# A minibinder against an Enterobacterales phage tail protein

The site on this phage tail protein is a stretch of strands where hydrophobic side chains lie among hydroxyl groups and acidic residues. A binder has to cover the greasy patches without depriving the polar groups of hydrogen-bond partners. All structures and binding effects described here are computed, not measured.

Target sequence: MKNTQLESLTAFFRENVPARAMGAFTSVMDEMQFIPAAKDLGLEQYRQAVIRYSAVLSWERFPYRICDPRLLFSLMAAWLDDTDRELFDELGINEADPDWDVSVDSEETATVLVSVPMVEELVLVPDENGPIPWQGQRWRLADPEIWTAFSAQIFGADSTGAPVGDG

Starting design, a 79-residue minibinder: SNLLSPEFIVQFMKLRKMLKEAAKESGGKETAEEIFRRVFAEFLRLYGKYISESDKERLAAIGRERAVEFVAEDARRRQ

Folding the sequences together gives this model.
Amino acid sequence: MKNTQLESLTAFFRENVPARAMGAFTSVMDEMQFIPAAKDLGLEQYRQAVIRYSAVLSWERFPYRICDPRLLFSLMAAWLDDTDRELFDELGINEADPDWDVSVDSEETATVLVSVPMVEELVLVPDENGPIPWQGQRWRLADPEIWTAFSAQIFGADSTGAPVGDG
Amino acid sequence: SNLLSPEFIVQFMKLRKMLKEAAKESGGKETAEEIFRRVFAEFLRLYGKYISESDKERLAAIGRERAVEFVAEDARRRQ
């Protein structure tokens, strides 16, 4: 299962916003740019490039009478604080804060939109059976889910030896 | 279900960004309507091929409202 920053942010909102406020929630990528920025990251990991995009999230008919919209602002701030955004500085990209748009639909609902600048490393690991031929050898994309499964095994979350139930 | 397509939301956020930046660059030299007209023309030149006529009308209406807001916001920020 792929775990991009957009997927991470999306999951964070789904986990922490009451389900009754998430019925018309949507998240998408926009304006994807490929930036060549090769770098050896050590530990058999190589950055091939950086991907820059806008994450656009929306809540239609957000029930602001029963779910405070400031929850969305606070969750966004918390997610940004926990996310390594040093790439913006490394690449000389002026970081833009989340750009919110809130429009009242009625006495009961609002439409809440946000655009969030994202930068992600495109990281390769060596893999003889991998789909990516590059620099005379084969590679696969690094998978954040592998790190999650490894952490669970180390702390004894499941002694059966099964990799975590992905998903 | 969603009333707005993902495509409409994305186009609105692009238009919105263009309007906000134009209001800042104008520095009070243009009215909101002047900013809206020139920015919306450029927006349609870039993206209009992918937007229905109905959505263009909706974007124009919202865009005018946002241009007024961004001009006022910029004026307060310049004080």

Replacements are always in the binder, and each candidate is compared with the working design, the best one so far.

## Helix 1 and its neighbours

The first candidate combines I9L, M13L and K14M in helix 1. I9 rests on target S58 and L113, M13 lies along target L113, V114 and S115, and K14 forms a salt bridge with target D30 and touches E31. It ranks far worse, and no reliable binding arrangement emerges. Losing a charge pair while reshaping the hydrophobic face may be too disruptive.

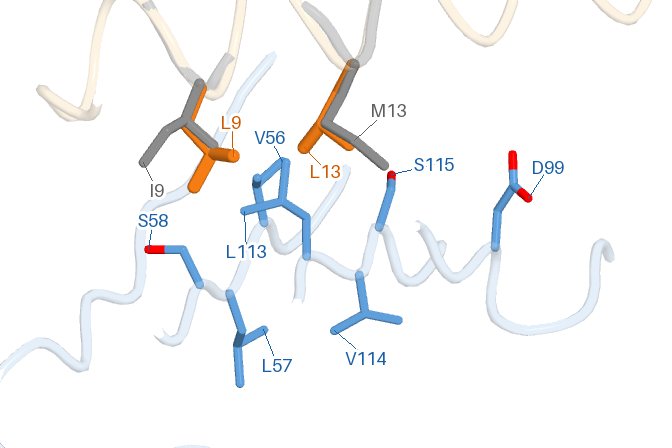
M13L and I9L overlaid on the earlier pose near target V56, S58 and L113, with old side chains gray, new ones orange and target residues blue. Throughout, dashed lines are the polar contacts of just the one model drawn; the text goes by what most predictions agree on, which may be fewer bonds.

Next come P6T, I9M and R16N. P6 grazes target T26 and V28, while R16 pairs with target D99 and D101 and hydrogen-bonds to the W100 backbone. The predicted effect is strongly negative, again without a trustworthy pose. Short, neutral asparagine probably cannot stand in for arginine, though the other replacements may contribute.

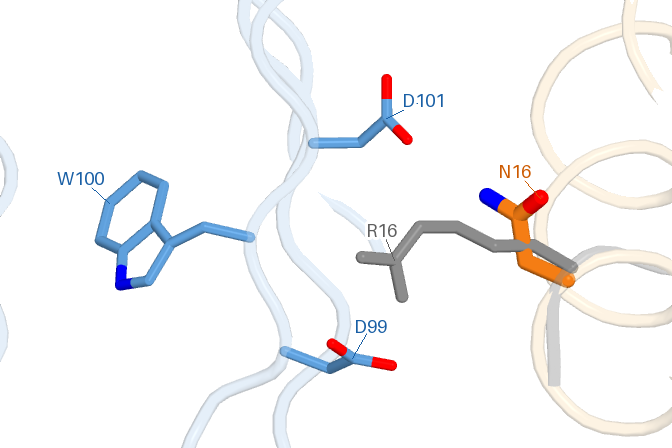
R16N overlaid on the earlier pose, beside target D99, W100 and D101.

P6M and F12H change the lightly engaged proline and a ring that sits against target D101 and L113. The pair is predicted to bind far worse. M6 reaches target V28, and H12 keeps the ring's contacts while hydrogen-bonding to D101. Binder S1 and N2 let go of target R61, A24 and T26, but the contacts do not clearly explain so large a drop.

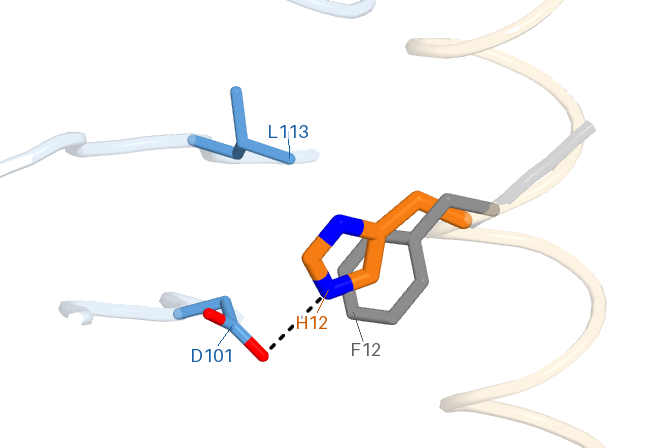
F12H beside target D101 and L113.

L4V alters a loop residue that holds target E60 by packing and a backbone hydrogen bond, and R66Y replaces helix 3's salt-bridge partner for target D101. This candidate ranks far worse. V4 keeps both interactions and Y66 hydrogen-bonds to D101, while binder S1 and N2 detach. A neutral hydroxyl may be a poor substitute for positive charge here.

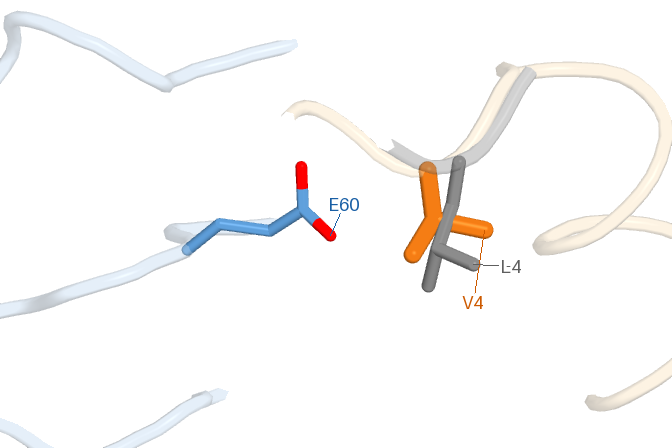
L4V beside target E60, with the old binder overlaid on the new pose.

L4M, I9L and F12V together alter the contacts with target E60, S58, L113 and D101. Predicted binding is far worse. M4 still holds E60 and L9 shifts onto target T26, V56 and S58, but V12 only brushes L113, and binder S1 and N2 come loose. Weaker coverage of L113 and D101 is a plausible cause.

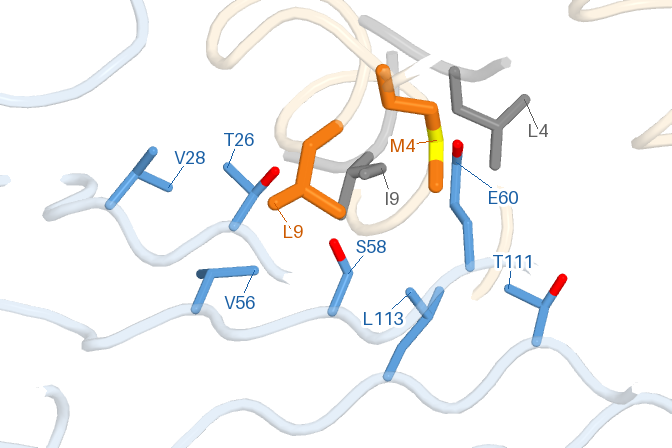
I9L and L4M near target T26, V56, S58 and E60.

## The N-terminal loop and the helices

S1Q and N2V accompany M13V. The backbone of S1 hydrogen-bonds to target R61, N2 touches target A24 and hydrogen-bonds to T26, and M13 spans target L113 to S115. The candidate ranks worse. Q1 keeps its bond, V2 retains only A24, and V13 touches target V56 instead. Valine is probably too short to cover methionine's strand.

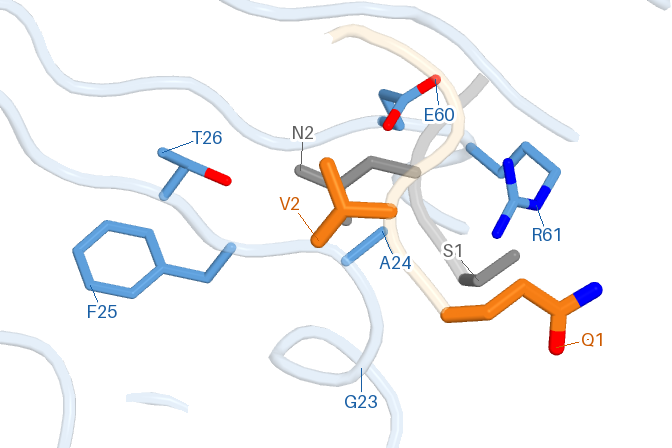
N2V and S1Q near target A24, T26 and R61.

N2S shortens the side chain facing target A24 and T26, while A41P changes a helix 2 residue with no lasting target contact. The ranking is essentially unchanged. S2 merely skims target E60, P41 makes no steady contact, and binder L3 settles against target E60 and R61. The loop appears able to rearrange at little cost.

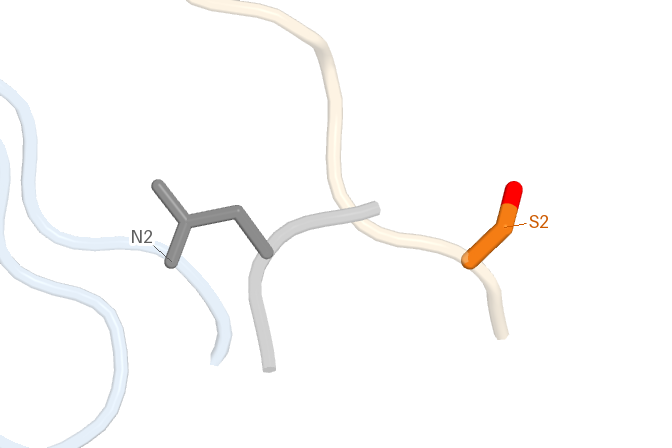
N2S with the old binder overlaid on the new pose and no target residue close enough to show.

V68A and F70L trim helix 3 residues that do not engage the target. The predicted effect is about neutral. Neither new side chain engages it either, which probably explains the indifference. Elsewhere, binder K14 gains a salt bridge with target E31 and binder N2 loses its bond to target T26.

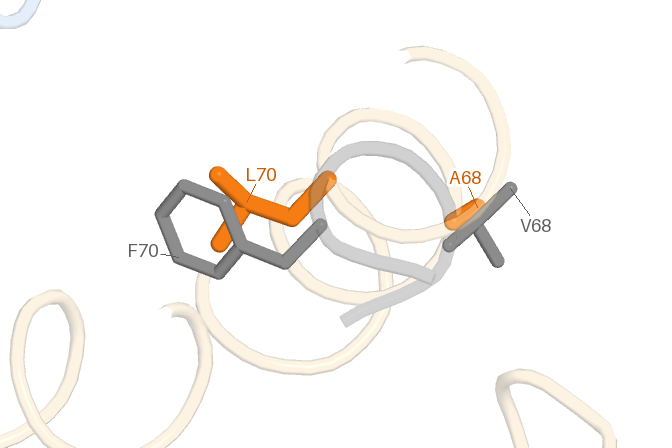
V68A and F70L, with no target residue close enough to show.

## The strand face and its acidic edges

I9G removes the side chain on target S58 and L113, and R16F replaces the arginine bound to target D99, W100 and D101. The result is predicted to bind worse. G9 scarcely reaches target V56 and L113, while F16 lies against the aspartates without pairing with them. Lost charge pairing and glycine's weak helix propensity could both matter.

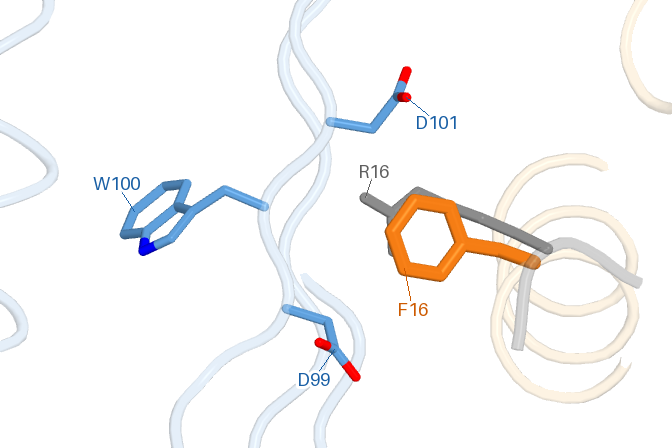
R16F beside target D99, W100 and D101.

I9Y and K14Y put tyrosines in place of the residues facing target S58 and L113, and D30 and E31, respectively. They rank far worse, with no dependable placement on the target. Crowding at position 9 and the missing salt bridge are possible reasons.

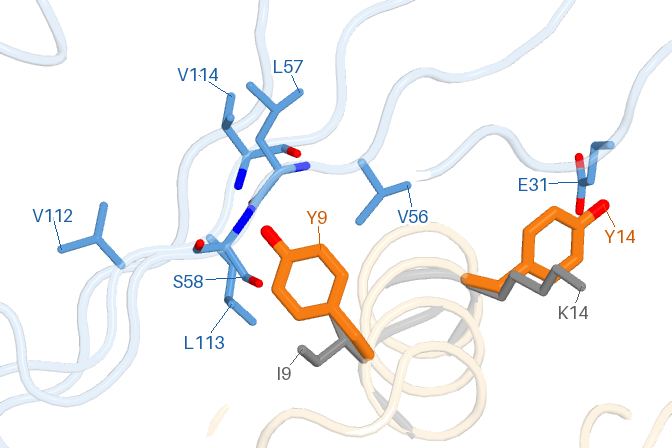
I9Y and K14Y overlaid on the earlier pose, near target E31, S58 and L113.

Another candidate carries N2F, V10L and K20M. N2 meets target A24 and T26, V10 leans on target D30, and K20 pairs with target D99. The predicted effect is negative. F2 covers target A24 and F25, and L10 spreads over target V28, D30 and V56, but M20 hardly reaches D99. The extra packing apparently does not repay the lost polar interactions.

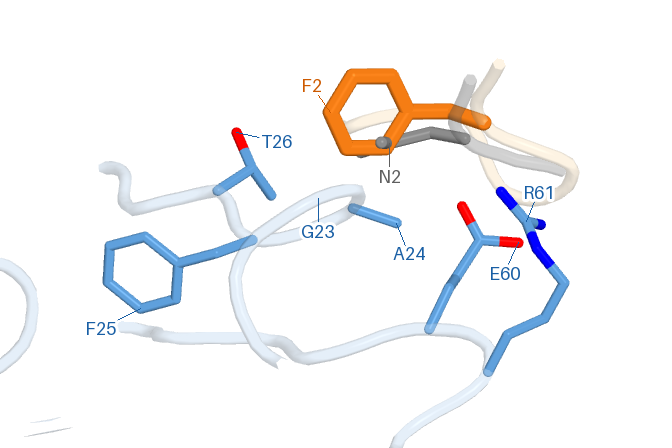
N2F near target A24, F25 and T26.

L4F enlarges the residue on target E60, and F12I removes the ring against target D101 and L113. Together they rank far worse. F4 keeps its hold on E60, whereas I12 retains only L113, and the binder's N-terminus loses target R61 and A24. As with valine, an aliphatic residue at position 12 may leave D101 poorly covered. The starting sequence remains the working design.

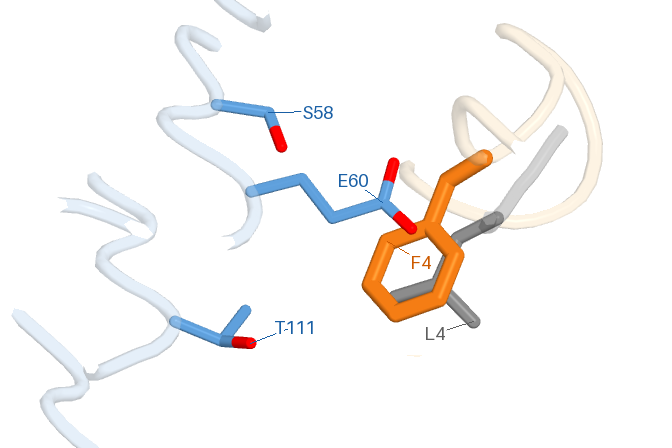
L4F near target S58, E60 and T111.

## Helix 1 and the outlying positions

P6M, I9N and V68A come together. P6 is at the fringe of target T26 and V28, I9 sits on target S58 and L113, and V68 has no steady contact. This candidate ranks better and becomes the working design. M6 packs against V28, while N9 hydrogen-bonds to target S58 and E60 and still touches L113. Binder S5 also bonds to E60 as S1 and N2 detach. Since P6M and V68A appeared earlier without a gain, the amide's fit to polar neighbours is a likely contributor, although it is never tested alone.

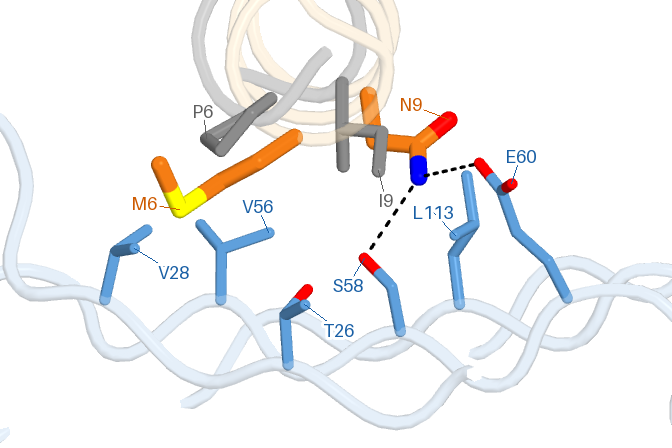
I9N and P6M near target V28, S58, E60 and L113.

On that background, Q11F changes a residue with no lasting contact, and F12H replaces the ring on target D101 and L113. The predicted effect is positive, and both are carried forward. F11 stays unengaged, while H12 preserves the packing and hydrogen-bonds to D101. Binder M13 and R16 add packing on target D101 and D99, respectively. Histidine made the same bond in an earlier, far worse candidate, so any benefit seems to depend on context, perhaps N9 or F11.

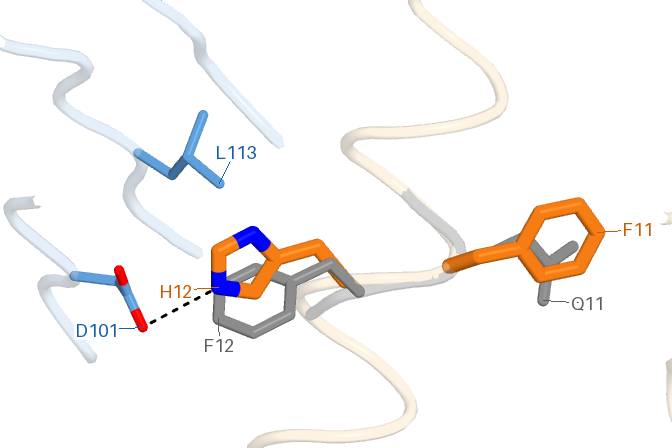
F12H and Q11F, with target D101 and L113.

L4T, T31S and D55E alter positions without steady target contact, L4 having by now left target E60. The candidate is predicted to bind better, and these replacements are kept. None of the new residues engages the target, but binder M6 extends onto target S27, V56 and S58. An indirect adjustment is possible, though the contacts do not show which replacement is responsible.

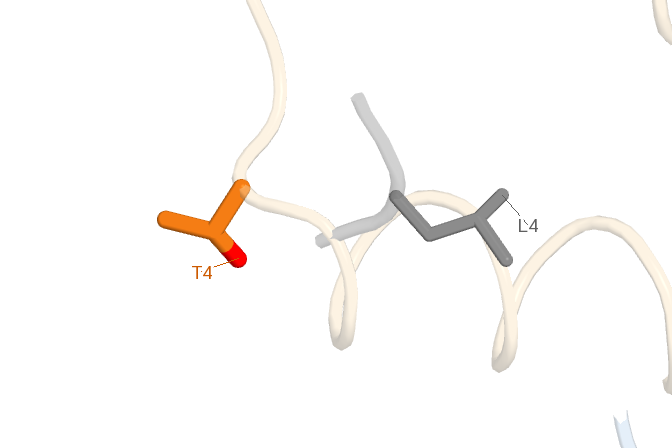
L4T with the old binder overlaid on the new pose and no target residue close enough to show.

## What this target wants from a binder

This last candidate is the best overall, ranking far better than the start, with a confidently predicted interface.

Final design: SNLTSMEFNVFHMKLRKMLKEAAKESGGKESAEEIFRRVFAEFLRLYGKYISESEKERLAAIGRERAAEFVAEDARRRQ

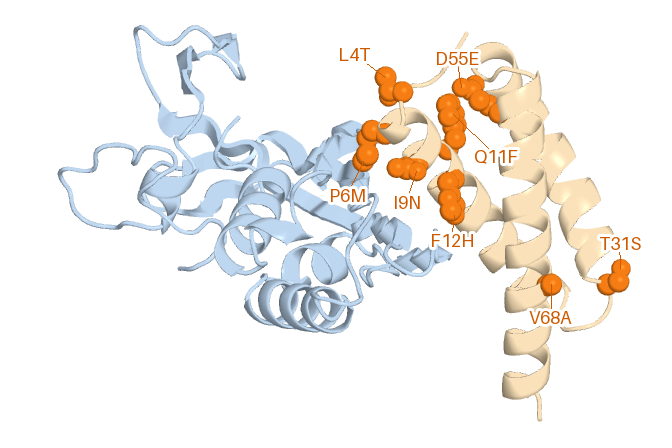
The final complex, with the target pale blue, the binder pale orange and side chains that differ from the start as orange spheres.

The predictions favor a helix 1 that combines hydrophobic packing with well-placed polar groups. Binder M6 covers target T26 to V28, V56 and S58, binder V10 rests on target D30 and V56, and binder M13 follows target L113 to S115. Binder S5 and N9 supply hydrogen bonds to target E60, with N9 also reaching S58. In this setting, position 12 suits a ring that can hydrogen-bond to target D101 while touching L113.

They also favor positive charge at the acidic edges: binder K14 for target D30 and E31, R16 for D99 and D101, K20 for D99, and R66 for D101. The original N-terminal contacts appear dispensable. Because replacements come in groups, the cautions are inferences: avoid neutralizing those basic residues, putting aliphatic side chains at position 12, shortening M13, or using glycine or a large hydrophobic residue at position 9.